# Mutating a nanobody against an HTH cro/C1-type domain-containing protein

The nanobody covered a mostly helical surface of its target, an HTH cro/C1-type domain-containing protein, together with the loop at the end of the target chain. This surface mixed hydrophobic side chains with amides and positively charged groups. All structures and outcomes here came from computation, so each verdict reflects a prediction and no affinity was measured.

Target sequence: MDISEDTFIVNLGIHVRQIREKKGLSQQDLADDCGITQNQVGRIERAEINTTVKTLVRIANALDVEPKELLDFPLK

Starting nanobody: QVQLQESGGGLVQPGGSLRLSCAASGFTIDDYVMGWVRQAPGEGREWVSAIYLLVGITYYADSVKGRFTIARDNVKNTLYLLMDSLKSDDTAVYYCARNLYFFSDNVSYVDYWGQGTQVTVSS

This is the structural model for those sequences.
């Protein structure tokens, strides 16, 4: 099974947004908690950038989830 | 209250064309993965096409590539499926669907369904 890199990044962005919204956080709220800009949060959620593992750890900490939960979305 | 209402189905001859519409209310279609799922008689539901306009990506099933086009009108908050070169195998009920993720090879992640519109391709 070959996992599409582009589809993976799209679903990662969707999944981050879903967790953020479920916790009642704005993009600005998440950005402040992560130490990144709101624009960067927006780009991640819209799959406009291939973010770093370090940034994903910051997001997991800010959302109070384990990093593996950020990857818990369909692969195909 | 999220609602999806399809229209534009009907009876056409092989080689004909149809345009399906899905009027959405209660949310903005561009912010979600939207698509079309069809179910032929006695068959399961299968994805035909999807679009995630926030990202600018689309999906088409191999059986419809080059013949079907997914589109939308943001002002009317309406999703379309333009069907050309229709074949008898395209006969099915077509559902508008909102999906939680962009790619899935089943319908388990659909959170809202329309009521469906019948497309019949017959000579």

Residues are numbered sequentially along each chain, without an antibody numbering scheme. Each trial mutated the parent, meaning the best design up to that point. Target residues are always marked as such, and all others belong to the nanobody, whose binding loops are CDR1, CDR2 and CDR3.

## Trial 1: Tyr52→Val and Val55→Gln

In CDR2, Tyr52 lay against target Val10 and Ile14, while Val55 touched target Val10, Arg46 and Ala47. The variant came out far behind in the prediction and had no reliable binding pose. Shrinking the ring and adding a polar amide nearby probably left the hydrophobic patch poorly covered.

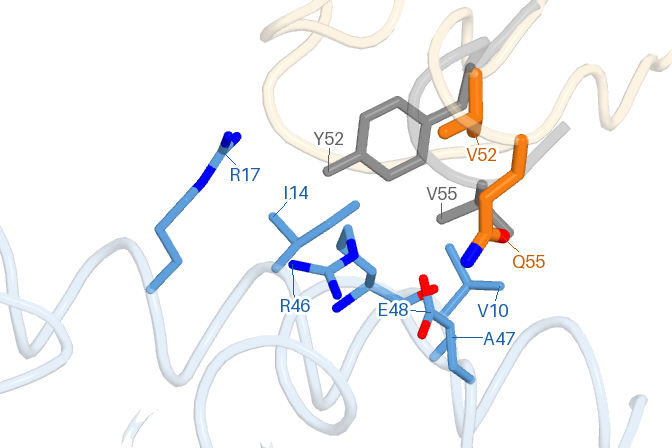
Tyr52→Val and Val55→Gln are laid onto the parent's pose near target Val10, Ile14 and Arg46, with old side chains gray, new ones orange and target residues blue. The close-ups each come from a single predicted structure, whose polar contacts are dashed; the discussion ignores those that don't recur across predictions.

## Trial 2: Tyr52→Val and Phe103→Arg

The same mutation of Tyr52 was paired with one at CDR3's Phe103, which rested on target Lys76. The pair was expected to reduce affinity sharply. No dependable complex emerged, though arginine near a lysine may have added repulsion to the loss of both rings.

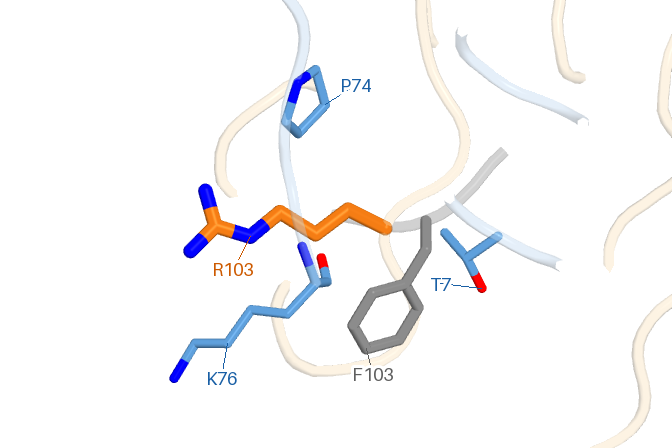
Phe103→Arg is shown with target Thr7, Pro74 and Lys76.

## Trial 3: Tyr52→Phe and Tyr101→Leu

Tyr52 lost its hydroxyl, and leucine replaced Tyr101 of CDR3, which had contacted target Asn11, Ile14, His15, Phe73 and Pro74 and hydrogen-bonded to target His15 and Gln18. This design badly underperformed in silico and could not be placed with confidence. Leucine's inability to make those hydrogen bonds offered one plausible reason.

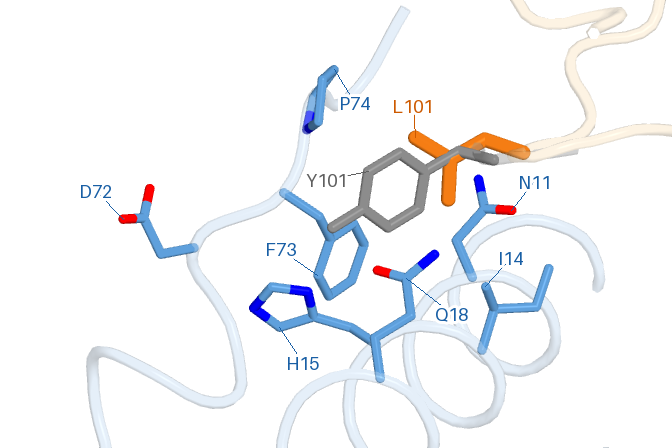
Tyr101→Leu is shown among target Asn11, Ile14, His15, Gln18, Phe73 and Pro74.

## Trial 4: Val55→Gly and Ser104→Arg

Val55 sat against target Val10, Arg46 and Ala47, whereas Ser104 in CDR3 had no lasting contact. The prediction put the variant far behind, with its pose unresolved. Glycine may have loosened CDR2, or arginine may have suited this basic surface poorly.

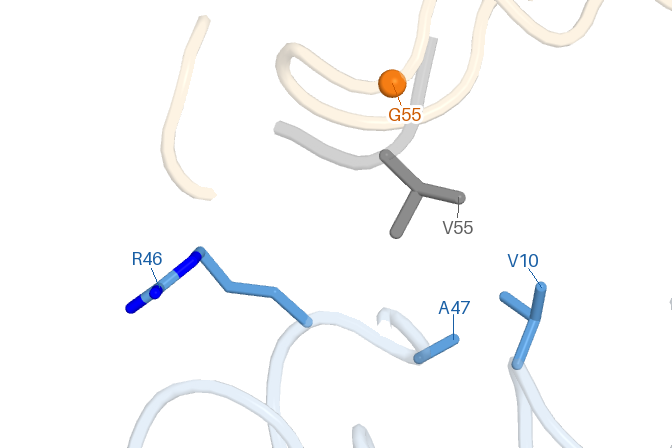
Val55→Gly is overlaid on the parent's pose beside target Val10, Arg46 and Ala47.

## Trial 5: Leu100→Ile and Asp105→Tyr

In CDR3, the Leu100 backbone hydrogen-bonded to target Gln18, and Asp105 leaned on target Lys76. These mutations were expected to reduce affinity. The new pose was uncertain, but isoleucine branches close to the backbone and could have strained it, while tyrosine removed a charge complementary to the lysine.

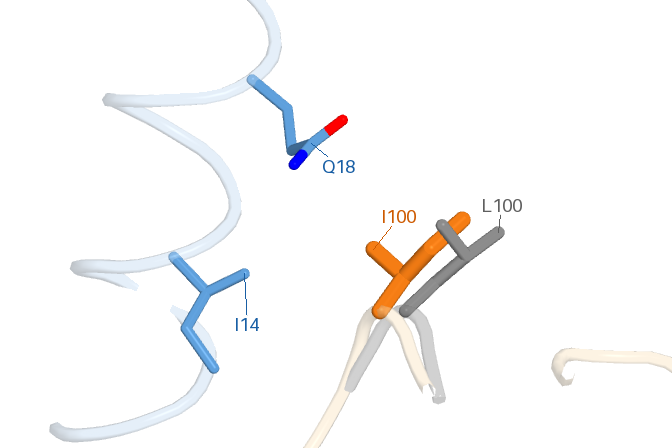
Leu100→Ile is shown near target Ile14 and Gln18.

## Trial 6: Tyr32→Arg and Ser104→Val

Tyr32 in CDR1 only grazed target Arg17, and Ser104 had no regular partner. The variant outperformed the parent in silico, and both mutations were carried forward.

Neither new side chain held a steady contact. However, Asp31 traded its backbone hydrogen bond to target Arg17 for a salt bridge, and Phe103 gained target Pro74 and Leu75, while Val55 and Ile57 left target Val10. The benefit therefore seemed indirect, arising from repositioned neighbours.

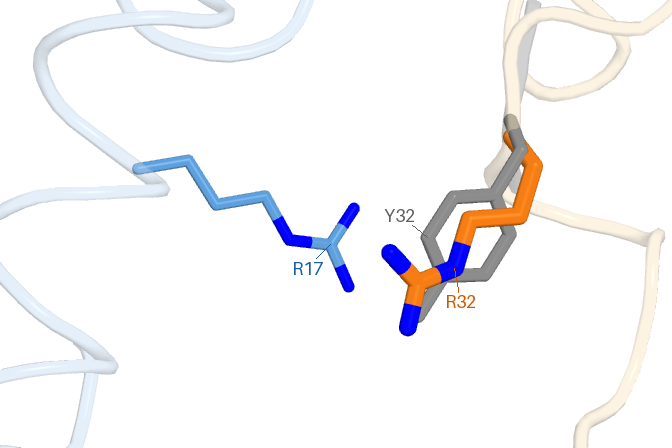
Tyr32→Arg is shown beside target Arg17.

## Trial 7: Phe103→Met and Tyr109→Leu

Phe103 now lay on target Pro74 and Leu75, and Tyr109 of CDR3 shared that proline. The pair came out behind in the prediction. Both replacements kept those contacts and methionine also reached target Lys76, but Tyr101 stopped packing against target Gln18. Flat aromatic rings often stack well on proline, which aliphatic chains may have failed to match.

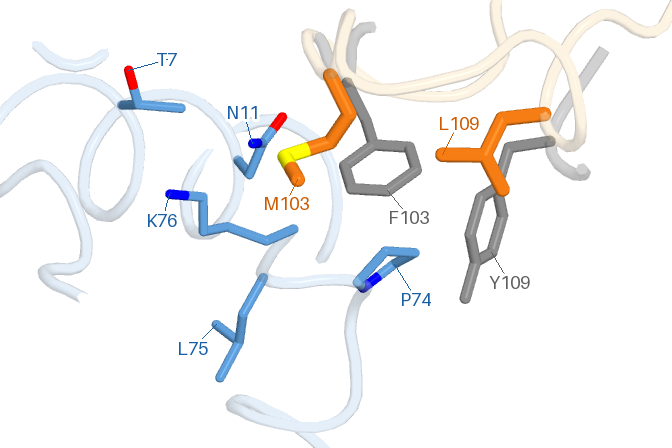
Phe103→Met and Tyr109→Leu are shown with target Pro74, Leu75 and Lys76.

## Trial 8: Asn99→Ala and Phe102→Tyr

In CDR3, Asn99 made no persistent contact, and the Phe102 backbone hydrogen-bonded to target Asn11. The variant underperformed in silico. Tyr102 kept the bond and touched target Val10, but Asp31 came close to target Glu21, and repulsion between these acids may have offset the added packing.

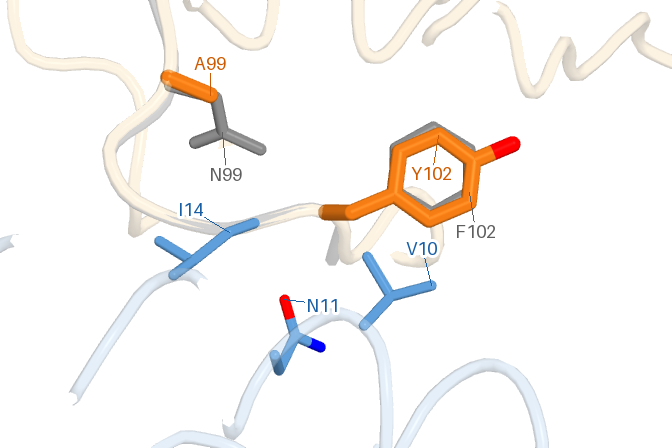
Asn99→Ala and Phe102→Tyr are shown with target Val10, Asn11 and Ile14.

## Trial 9: Val55→Ala and Val107→Thr

By now Val55 merely brushed target Arg46, and Val107 in CDR3 had no stable contact. The mutations were expected to enhance affinity, and this design became the parent.

Ala55 settled against target Arg46, while Thr107 remained unengaged. Tyr52 gained a hydrogen bond to the backbone of target Glu45, and Leu54 reached target Arg17. A smaller residue at 55 perhaps let CDR2 sit closer, outweighing Phe103's loss of target Leu75 and Asp31's approach to target Glu21.

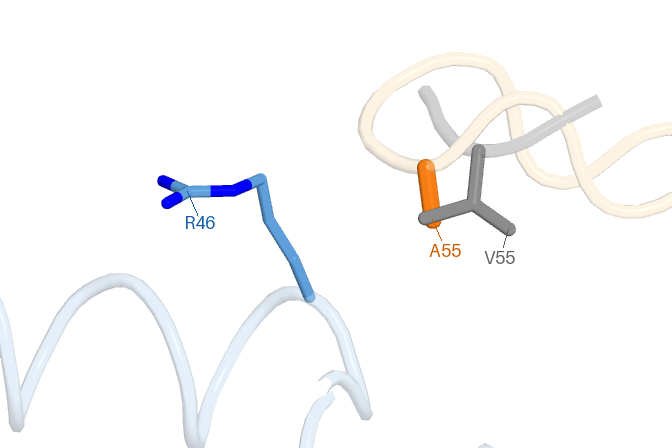
Val55→Ala is shown next to target Arg46.

## Trial 10: Phe102→Tyr and Ser108→Gly

Phe102 touched target Val10 and bonded through its backbone to target Asn11, while Ser108 in CDR3 lacked a steady partner. The design came out far behind in the prediction. Tyr102 kept both contacts and added target Thr7, and Tyr101 lost its packing on target Gln18. These shifts hardly explained so large a drop, though glycine may have made CDR3 too flexible.

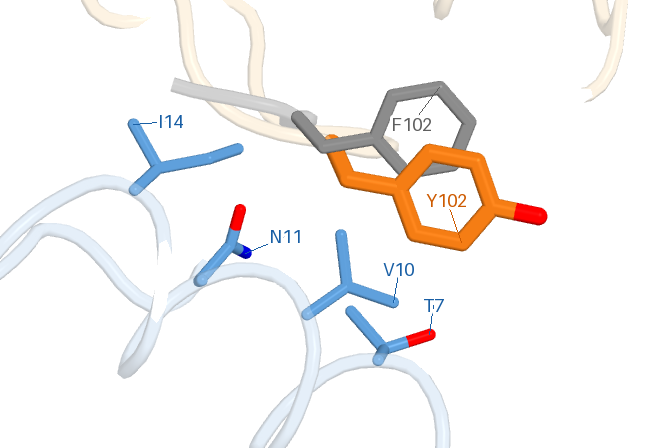
Phe102→Tyr is shown with target Thr7, Val10, Asn11 and Ile14.

## Trial 11: Leu100→Tyr and Asp105→Ser

Leu100 still made its backbone bond to target Gln18, and Asp105 still met target Lys76. The variant underperformed heavily in silico, yielding no trustworthy pose. As in trial 5, a disturbed loop or the missing negative charge could have been responsible.

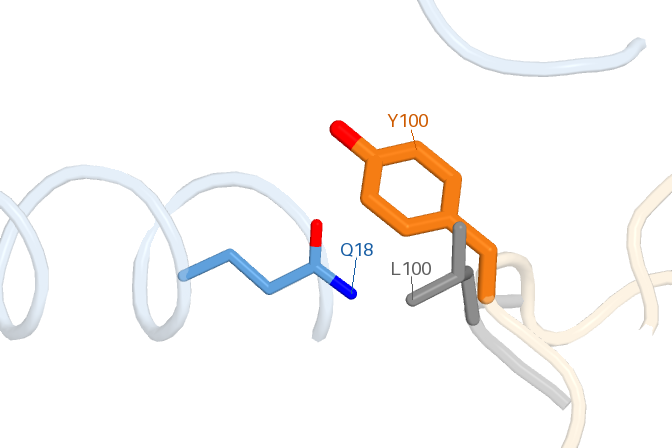
Leu100→Tyr is superimposed on the parent's pose near target Gln18.

## Trial 12: Tyr52→Asn and Leu54→Arg

Tyr52 covered target Val10 and Ile14 and bonded to the backbone of target Glu45, while Leu54 lay along target Arg17 and Arg46. The pair was expected to reduce affinity greatly. Asn52 scarcely reached the hydrophobic patch, and Arg54 pressed against target Arg46, which Ala55 no longer touched. Arg32 also neared target Arg17. Lost packing and repulsion between arginines probably both contributed.

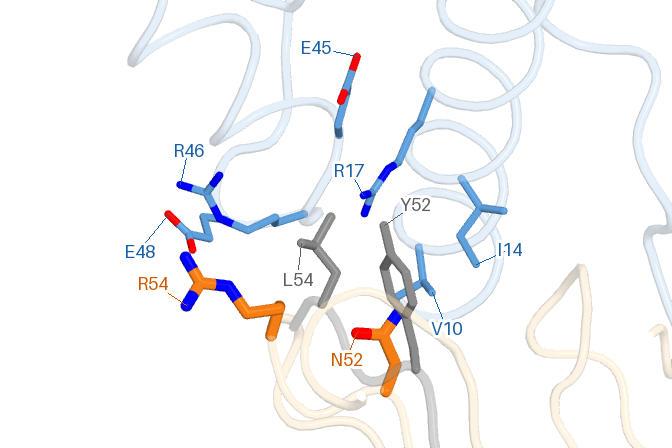
Tyr52→Asn and Leu54→Arg are shown with target Val10, Ile14, Arg17 and Arg46.

## Trial 13: Phe103→Tyr and Tyr109→Arg

Both original rings rested on target Pro74. In the prediction, the variant came out far behind.

Tyr103 spread across more of the surface, hydrogen-bonding to target Asn11 and the backbone of target Pro74 and Leu75, and Arg109 bonded to the backbone of target Lys76. Yet target Gln18 lost its bond with Leu100 and its packing with Tyr101. The new bonds may have drawn CDR3 away from more valuable contacts, while placing a positive charge near a lysine.

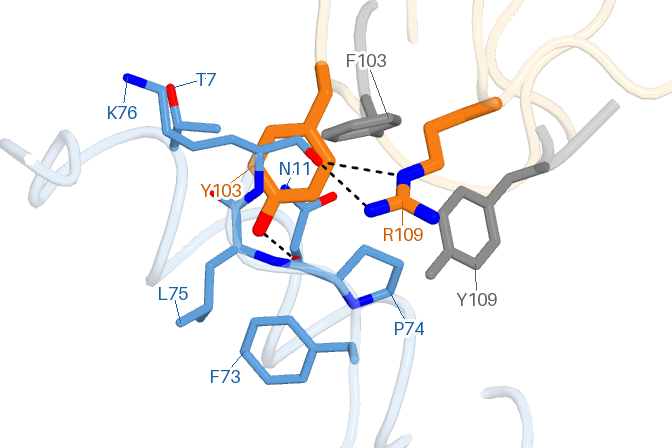
Phe103→Tyr and Tyr109→Arg are shown with target Asn11, Pro74, Leu75 and Lys76.

## Trial 14: Tyr52→Phe and Asp105→Thr

Tyr52 linked target Val10 and Ile14 with the backbone of target Glu45, and Asp105 contacted target Lys76. This design underperformed by a wide margin in silico. Phe52 retained only target Val10, and Thr105 hardly met the lysine. Asp31 and Ala55 also lost packing on target Arg17 and Arg46, respectively. The hydroxyl may have anchored CDR2, although its loss could not be separated from that of the charge.

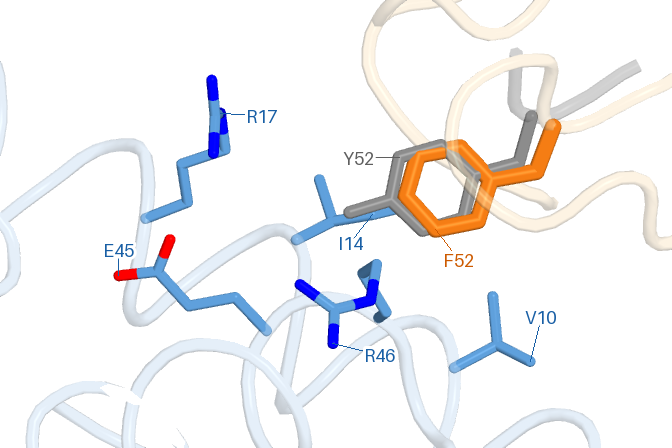
Tyr52→Phe is shown with target Val10, Ile14 and Glu45.

## Trial 15: Val104→Leu and Asp105→Lys

Val104 had no consistent contact, and its neighbour Asp105 lay against target Lys76. The mutations were expected to reduce affinity substantially. Leu104 found no partner, while Lys105 stayed against the target lysine, a probably unfavorable pairing. Farther away, Tyr52 lost its bond to target Glu45 and Leu54 left target Arg17, suggesting a broader shift.

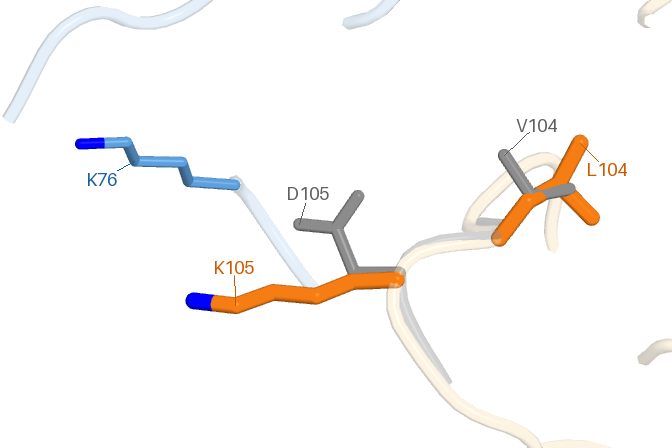
Val104→Leu and Asp105→Lys are shown near target Lys76.

## Trial 16: Tyr52→His and Leu100→Lys

Tyr52 engaged target Val10, Ile14 and Glu45, and the Leu100 backbone held target Gln18. The variant came out far behind in the prediction, without a convincing placement. The smaller, more polar histidine likely covered the patch poorly, and lysine added positive charge facing a basic surface.

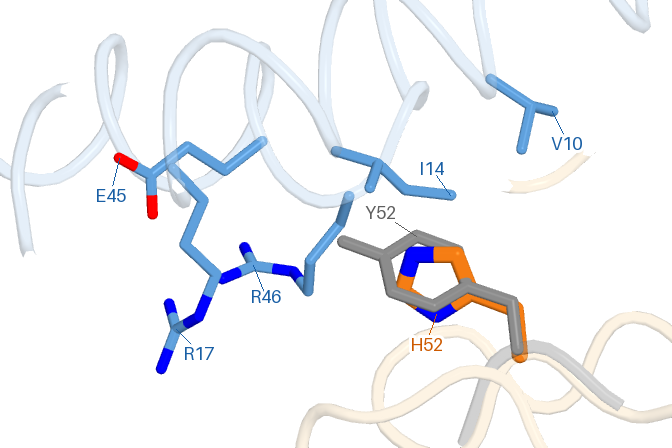
Tyr52→His is laid onto the parent's pose near target Val10, Ile14 and Glu45.

## Trial 17: Asn99→Ala and Phe102→Tyr

Asn99 again had no lasting contact, while Phe102 touched target Val10 and bonded to target Asn11. The pair came out ahead in the prediction and was carried forward.

Ala99 remained unengaged, and Tyr102 preserved both contacts. Leu54 gained target Glu45 and Phe103 gained target Thr7 and Asn11, although Tyr101 lost packing on target His15 and Gln18. These same mutations had fallen behind in trial 8, so their value apparently depended on Ala55, Thr107 or both.

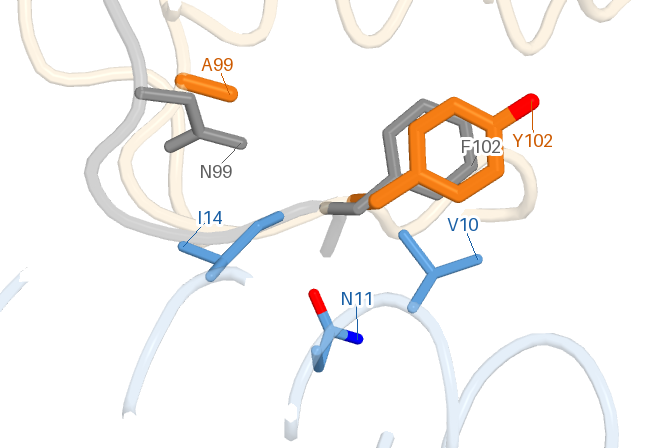
Asn99→Ala and Phe102→Tyr are shown beside target Val10, Asn11 and Ile14.

## Trial 18: Ala55→Tyr and Tyr102→Thr

Ala55 sat on target Arg46, and Tyr102 contacted target Val10 and Asn11. The variant severely underperformed in silico, and its binding geometry was uncertain. Tyrosine may have crowded position 55, while threonine removed a ring from the hydrophobic patch.

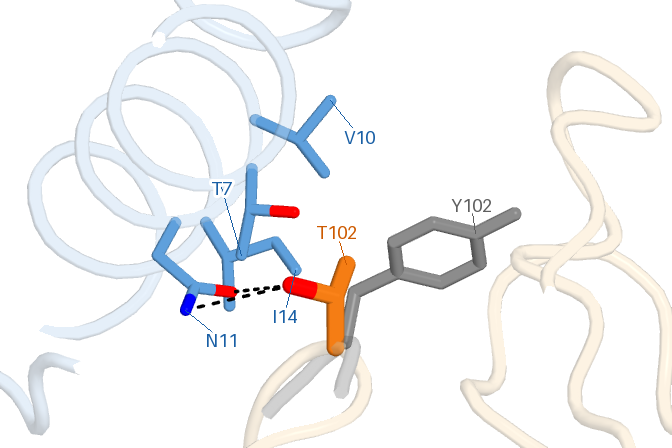
Tyr102→Thr is shown with target Thr7, Val10, Asn11 and Ile14.

## The final design

The best design came from trial 17 and carried Tyr32→Arg, Val55→Ala, Asn99→Ala, Phe102→Tyr, Ser104→Val and Val107→Thr. It came out far ahead of the start in the prediction, with a confidently modelled interface.

Final nanobody: QVQLQESGGGLVQPGGSLRLSCAASGFTIDDRVMGWVRQAPGEGREWVSAIYLLAGITYYADSVKGRFTIARDNVKNTLYLLMDSLKSDDTAVYYCARALYYFVDNTSYVDYWGQGTQVTVSS

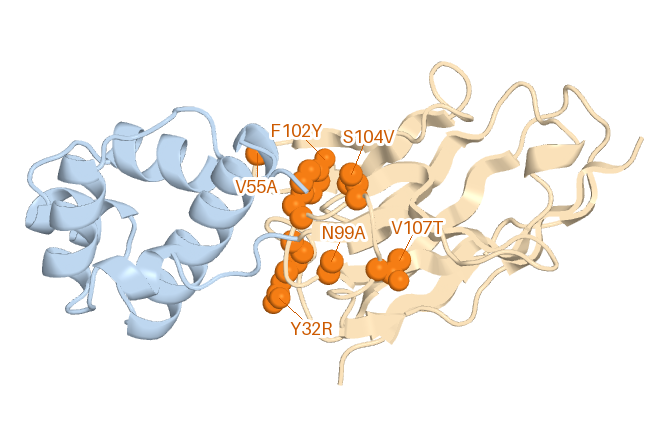
The final complex is shown with the target pale blue, the binder pale orange and side chains that differ from the start as orange spheres.

## What this target wants from a binder

Because mutations always came in pairs, preferences at single positions remained inferences. The predictions favored an aromatic core. Tyr52 covered target Val10 and Ile14 while bonding to the backbone of target Glu45, and Tyr101 combined broad packing with hydrogen bonds to target His15 and Gln18. An aromatic residue at 102 suited target Val10, and Phe103 and Tyr109 suited the loop around target Pro74.

Around that core, the predictions favored Asp31 opposite target Arg17, with hydrophobic Leu54 and small Ala55 against target Arg46. They also favored keeping Leu100 and Asp105, although neither was among the final design's main contacts.

The changes to avoid, by these predictions, were replacing the core rings with non-aromatic side chains, altering Tyr52, putting glycine at 55 or 108, enlarging 55, and placing positive charges against target Arg46 or Lys76.